# Mutating a minibinder against a Dothideomycetes GrpE homolog

The binder covered the N-terminal helix of a GrpE protein homolog from Dothideomycetes and the strands beside it, a surface of hydrophobic side chains bordered by charged ones. The 81-residue minibinder faced it with its second and third helices.

Target sequence: MTDKILMATLKKHGLERFDPSPELERFDPNVHEAVFQTPMPDKEDGVCFFTQQKGFLLNGRVLRAAKVGVVKNS

Starting design: SLEEIVKKFEIRMKKMLKKFKKAIEENDSKAVEKLYDAIPLLFINFKEDIAPFGSEEAYKIAYDYALELFKLYDDFKAKNQ

Predicted structure:
Amino acid sequence: MTDKILMATLKKHGLERFDPSPELERFDPNVHEAVFQTPMPDKEDGVCFFTQQKGFLLNGRVLRAAKVGVVKNS
Amino acid sequence: SLEEIVKKFEIRMKKMLKKFKKAIEENDSKAVEKLYDAIPLLFINFKEDIAPFGSEEAYKIAYDYALELFKLYDDFKAKNQ
């Protein structure tokens, strides 16, 4: 309950949490940190297929990169 | 432990409040903005540190500090528009 209120307060002041894996966003080193890579032939090379830790933006600026698993097809 | 995490957080927040109030008193907009930019990560880190304990009391402590800091900031910005 109170954790939601804390997050809502931070959001009012420009905090945005983001998760790149549900939309299979392309890996972008400006906003993502690759913590592992794995081949997945059914997915496009270089997409974020797993999020270990969600990222944060503050007023559009990267506050903390999302820690992600990235597809690497050789 | 939870008690140590909360104690460290409160010490840090009290120092932050003191610096924030001083920068506001001196009308040092650059210092105010620098301190303001550091606030969200402190709360995110604390929230993550206490999450395993499930303590509503610890979350309320953080929320009370957030209210005070953001009110000080909002009042400062309104005064200097």

All structures were computed, and each effect came from comparing scores of predicted interfaces, with nothing measured. Every mutation was made in the binder, on the best design so far.

## I44T

Ile44, on binder helix 2, lay against target Leu15 and Phe56. Threonine there was predicted to be harmful, and the mutation was dropped. The complex could no longer be modelled with confidence, probably because a smaller, polar side chain suited this hydrophobic patch poorly.

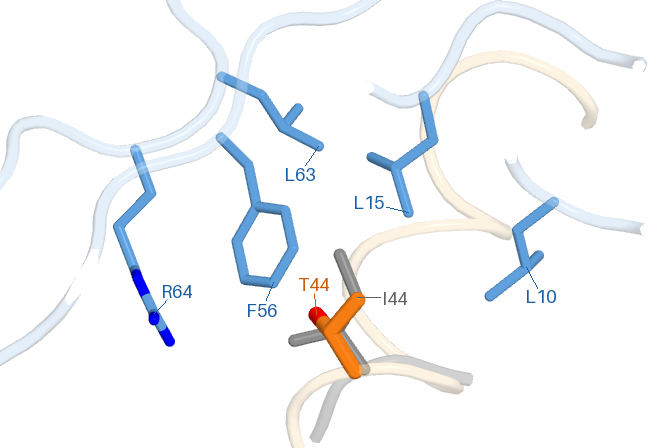
I44T near target Leu15 and Phe56, with the old side chain gray, the new one orange and target residues blue. Throughout, dashed lines are the polar contacts of just the one model drawn; some don't hold up in repeat predictions, and the text doesn't count them.

## F70S

On helix 3, Phe70 covered target Thr9, Leu10 and His13. With serine, predicted binding was weaker. No reliable placement emerged, which suggested that this stretch of target helix needed a broad nonpolar partner.

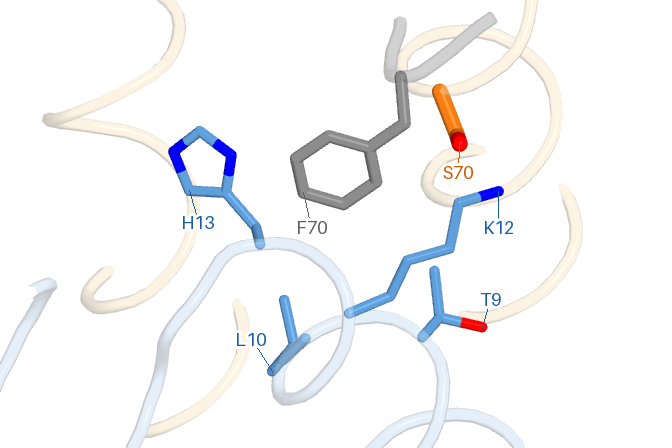
F70S beside target Thr9, Leu10 and His13.

## F43I

Phe43, on helix 2, touched target Leu6 and Leu10. Isoleucine was expected to help and was carried forward. It met the same leucines, while binder Tyr36 gained a hydrogen bond to target His13 and binder Tyr63 reached target Leu6. The more compact side chain may have let its neighbours settle closer.

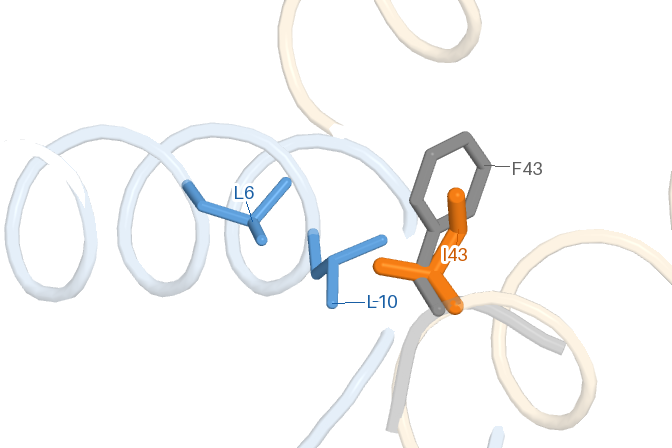
F43I with target Leu6 and Leu10.

## I43Y

The new Ile43, still against target Leu6 and Leu10, was changed to tyrosine. This variant was far inferior by the score, and its binding mode was uncertain. Since phenylalanine had been accommodated, the likely problem was the added hydroxyl, which brought length and polarity into a tight, oily space.

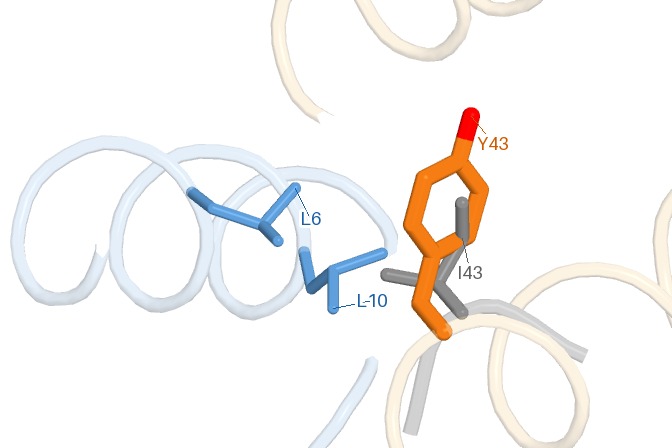
I43Y with target Leu6 and Leu10.

## Y63R

Binder Tyr63, on helix 3, rested on target Ile5 and Leu6. Arginine was expected to hurt. It held only Ile5, and although binder Lys47 picked up Leu6, binder Tyr36 and Pro40 lost target His13 and Leu58, respectively. A flexible, charged chain probably covered these hydrophobic residues less well than a ring.

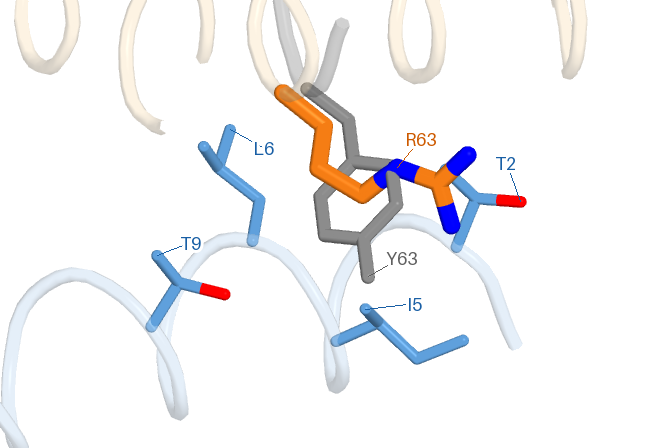
Y63R near target Ile5 and Leu6.

## Y59N

Tyr59, also on helix 3, lay over target Thr2 and Asp3. Asparagine weakened predicted binding and left the binder's position in doubt. A short amide presumably could not replace the ring's broad surface.

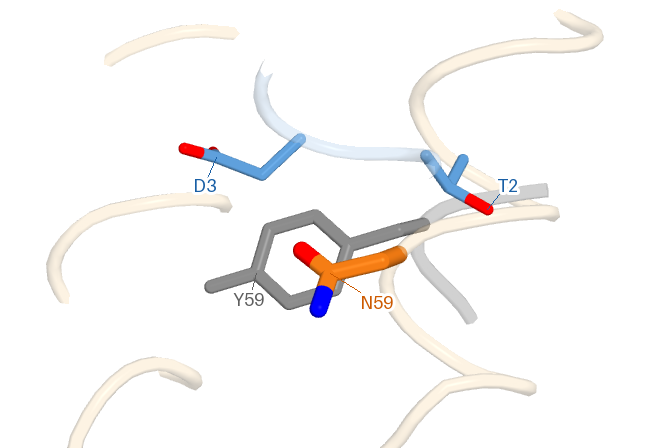
Y59N beside target Thr2 and Asp3.

## K47F

Lys47, on helix 2, touched target Met7 and formed a salt bridge with target Asp3, but also sat near the like-charged target Arg17. Phenylalanine was predicted to be very harmful. No trustworthy complex was obtained; a rigid, nonpolar ring may have crowded the target helix while offering nothing to Asp3.

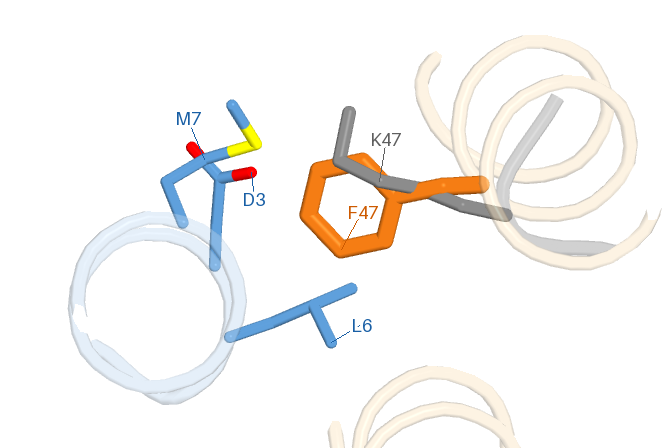
K47F with target Asp3, Leu6 and Met7.

## Y59F

This variant removed only the hydroxyl from Tyr59, the ring lying on target Thr2 and Asp3. The change was predicted to be harmless but no better, so tyrosine stayed. Phenylalanine made the same contacts. Together with Y59N, this pointed to the ring as the useful part.

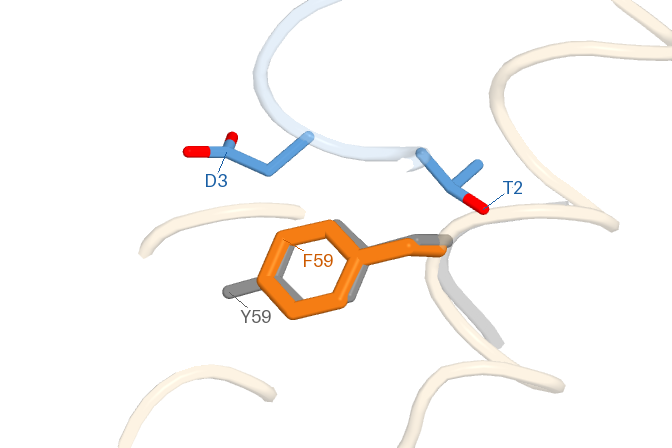
Y59F beside target Thr2 and Asp3.

## I44A

In the best design so far, Ile44 contacted target Met7 and Leu10 as well as Leu15 and Phe56. With alanine, predicted binding was much weaker, and the model found no dependable arrangement. Alanine is nonpolar but tiny, so the site apparently needed hydrophobic bulk to span the target's helix and strands.

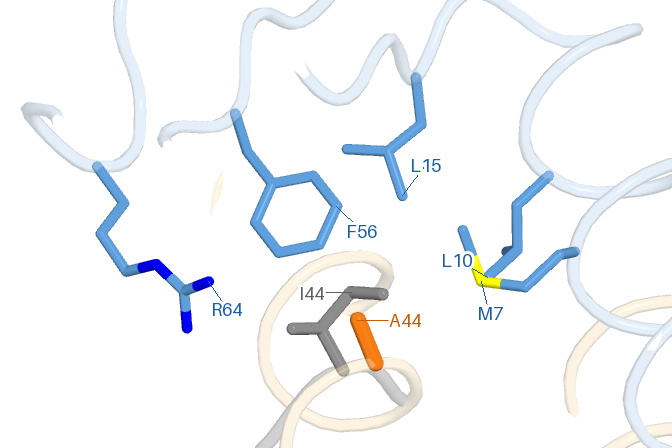
I44A among target Met7, Leu10, Leu15 and Phe56.

## E48A

Glu48, on helix 2, formed a salt bridge with target Arg64. The alanine variant was inferior by the score. Ala48 had no lasting target contact, and binder Tyr36 and Pro40 lost their partners, though binder Lys47 and Tyr63 gained target Leu6 and Thr9, respectively. Losing the charge pair was the likeliest cause.

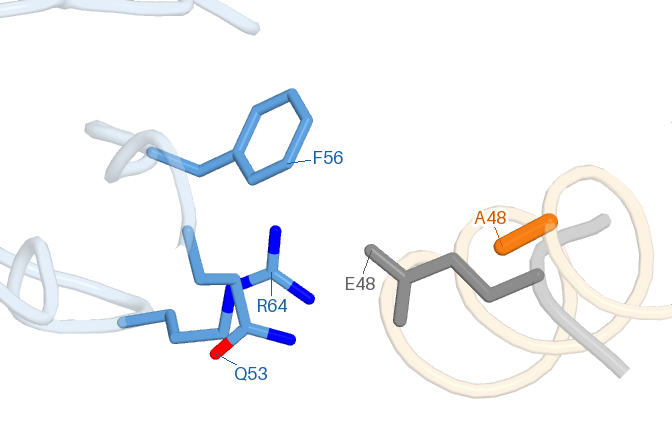
E48A near target Phe56 and Arg64.

## K47S

Lys47, paired with target Asp3 and close to target Met7 and Arg17, was shortened to serine. The mutation was predicted to be helpful and was kept. Ser47 only grazed target Leu6 and Met7. Binder Pro40 shifted from target Leu58 to Leu15, binder Tyr59 and Lys60 reached target Met1, and binder Tyr36 left target His13. Relief from crowding or from repulsion by Arg17 may have outweighed the lost salt bridge.

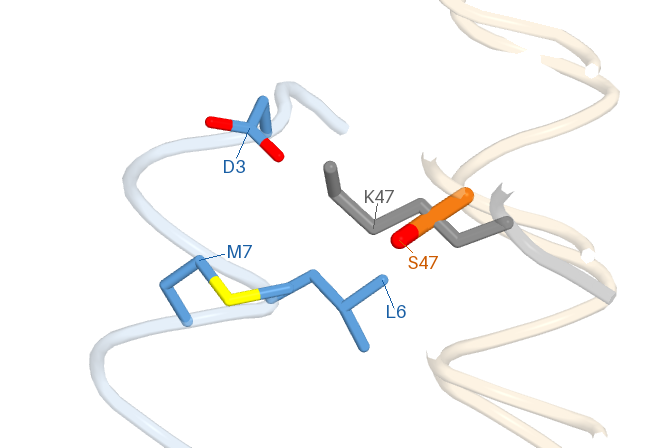
K47S with target Asp3, Leu6 and Met7.

## A62L

Ala62, on helix 3, touched target Leu6. Enlarging it to leucine was expected to hurt. Leu62 found no additional partner, while binder Pro40 lost target Leu15 and binder Glu56 and Lys60 lost target Met1. The extra bulk probably nudged the two proteins apart.

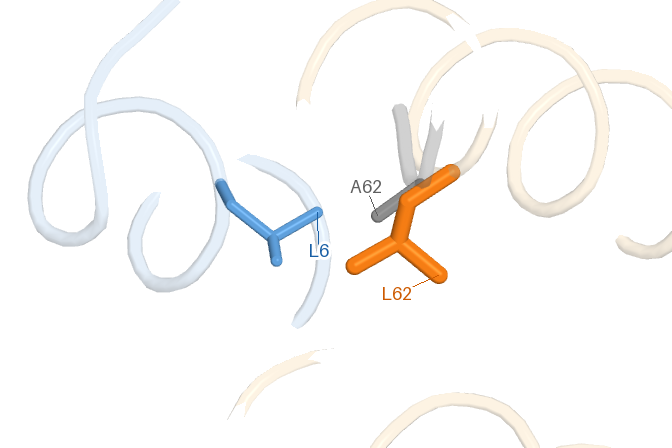
A62L next to target Leu6.

## D37G

Asp37, on helix 2, made a salt bridge with target Arg61. Glycine left predicted binding about the same and was not adopted. Gly37 merely brushed target Leu58 and Leu63. The charge pair seemed to contribute little, perhaps because it was exposed to solvent.

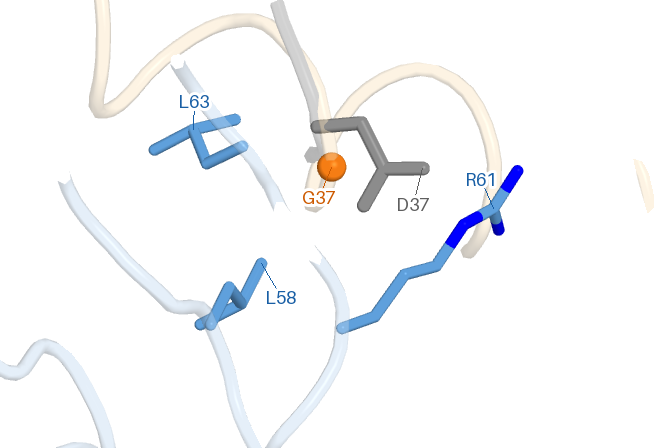
D37G near target Leu58, Arg61 and Leu63.

## S47Y

Ser47, in light contact with target Leu6 and Met7, became tyrosine. Predicted binding was weaker. Tyr47 lay against both residues and hydrogen-bonded to target Asp3, including its backbone, but binder Pro40 lost target Leu15 and binder Glu56 and Tyr59 lost target Met1. As with phenylalanine, a ring here seemed to obstruct the wider fit, even when it made good local contacts.

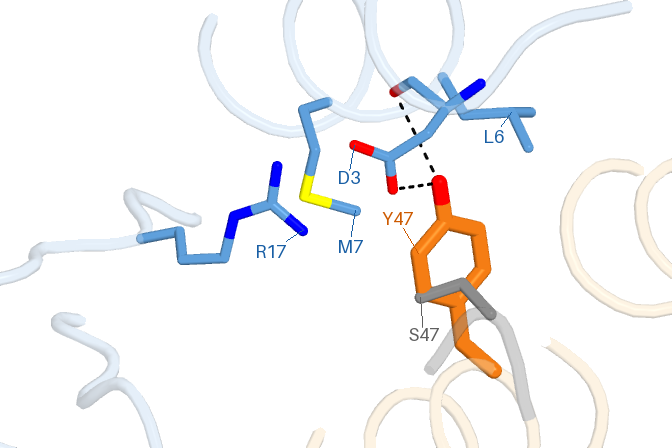
S47Y with target Asp3, Leu6, Met7 and Arg17.

## P40V

Pro40, within helix 2, sat against target Leu15. The valine variant was superior by the score and became the best design so far. Val40 contacted target Leu58 and Leu63 instead. Binder Asp37 also reached target Leu63, and binder Ile43 and Tyr63 gained target Leu6 and Ile5, respectively, while binder Ala62 lost Leu6. Valine probably fitted the strand leucines better, and it restored a backbone NH that may have steadied the helix.

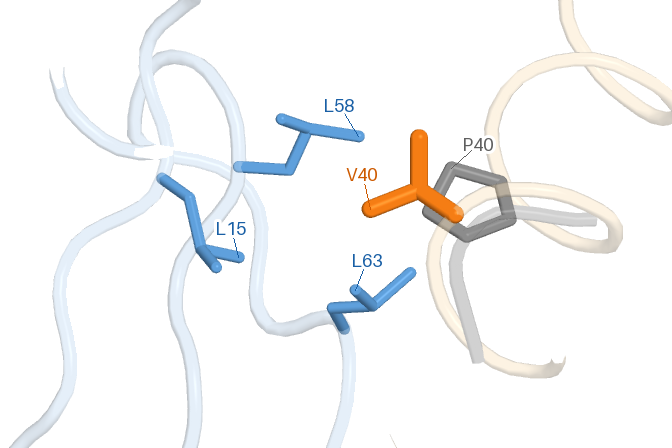
P40V among target Leu15, Leu58 and Leu63.

## E48R

This mutation reversed the charge of Glu48, the salt-bridge partner of target Arg64. It was expected to hurt badly. Arg48 put a positive charge beside Arg64, which lost its contacts with binder Leu41 and Asn45. Binder Val40 also left target Leu63, although binder Tyr36 gained a hydrogen bond to the backbone of target His13. Repulsion would explain why reversing the charge appeared costlier than removing it.

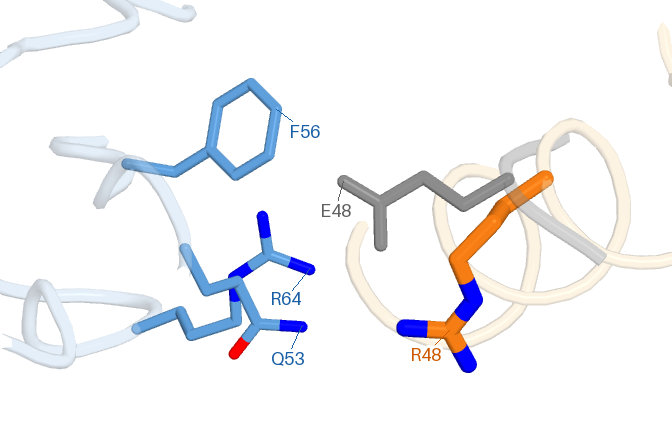
E48R near target Phe56 and Arg64.

## L41Q

Leu41, on helix 2, leaned on target Leu63 and Arg64. Glutamine was predicted to be harmful. It kept Leu63 but lost Arg64, suggesting that a polar amide covered this part of the strand less well than leucine.

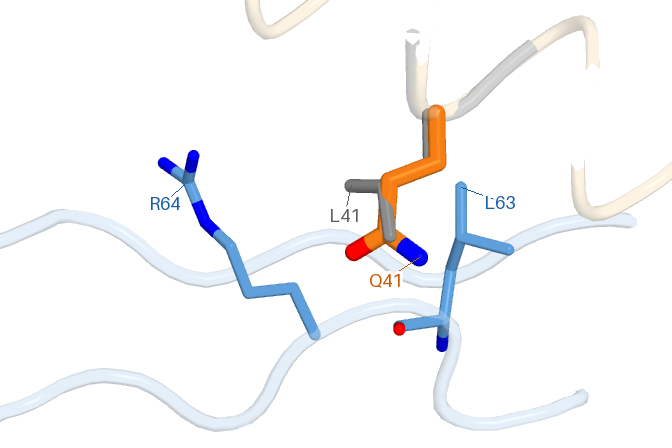
L41Q beside target Leu63 and Arg64.

## F53Y

Binder Phe53, on helix 2, had no persistent contact with the target. Tyrosine was predicted to be neutral and was not kept. It too stayed clear of the interface, which probably explained the lack of effect.

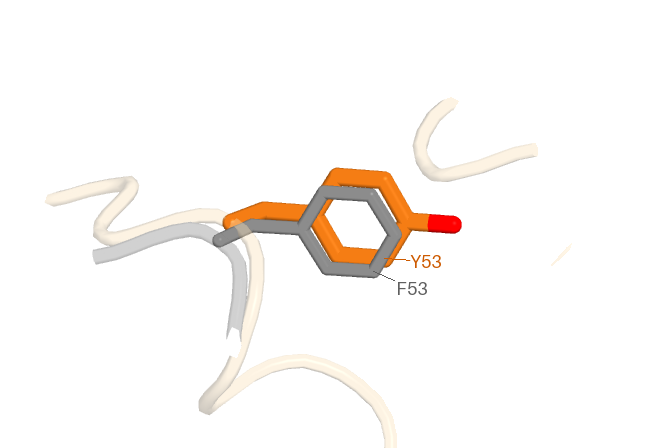
F53Y, with no target residue close enough to be drawn.

## The final design

The best design overall carried F43I, K47S and P40V. It was far superior to the starting design by the score, and its interface was modelled with confidence.

Final sequence: SLEEIVKKFEIRMKKMLKKFKKAIEENDSKAVEKLYDAIVLLIINFSEDIAPFGSEEAYKIAYDYALELFKLYDDFKAKNQ

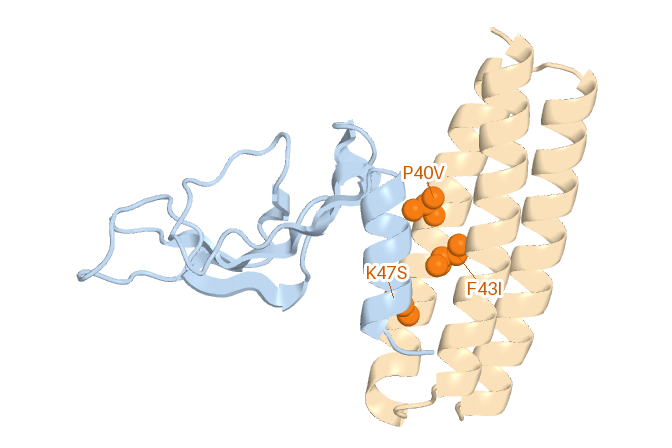
The final complex, with the target pale blue, the binder pale orange and side chains that differ from the start as orange spheres.

## What the target wanted from a binder

The predictions favored a closely fitted hydrophobic centre on binder helix 2: Ile44 against target Leu15 and Phe56, Ile43 against target Leu6, and Val40 and Leu41 against the strand carrying target Leu63. Along the target's N-terminal helix, they favored aromatic rings at binder positions 59, 63 and 70, with tyrosine and phenylalanine about equal at 59. They also favored a negative charge at binder position 48, opposite target Arg64, whereas the salt bridge to target Arg61 appeared dispensable.

Small side chains did best at binder positions 47 and 62, where added bulk cost contacts elsewhere or a clear binding mode. The changes to avoid, by these predictions, were rings at binder position 47, leucine at 62, tyrosine at 43, a positive charge at 48, and small or polar replacements at 41, 44, 59, 63 and 70.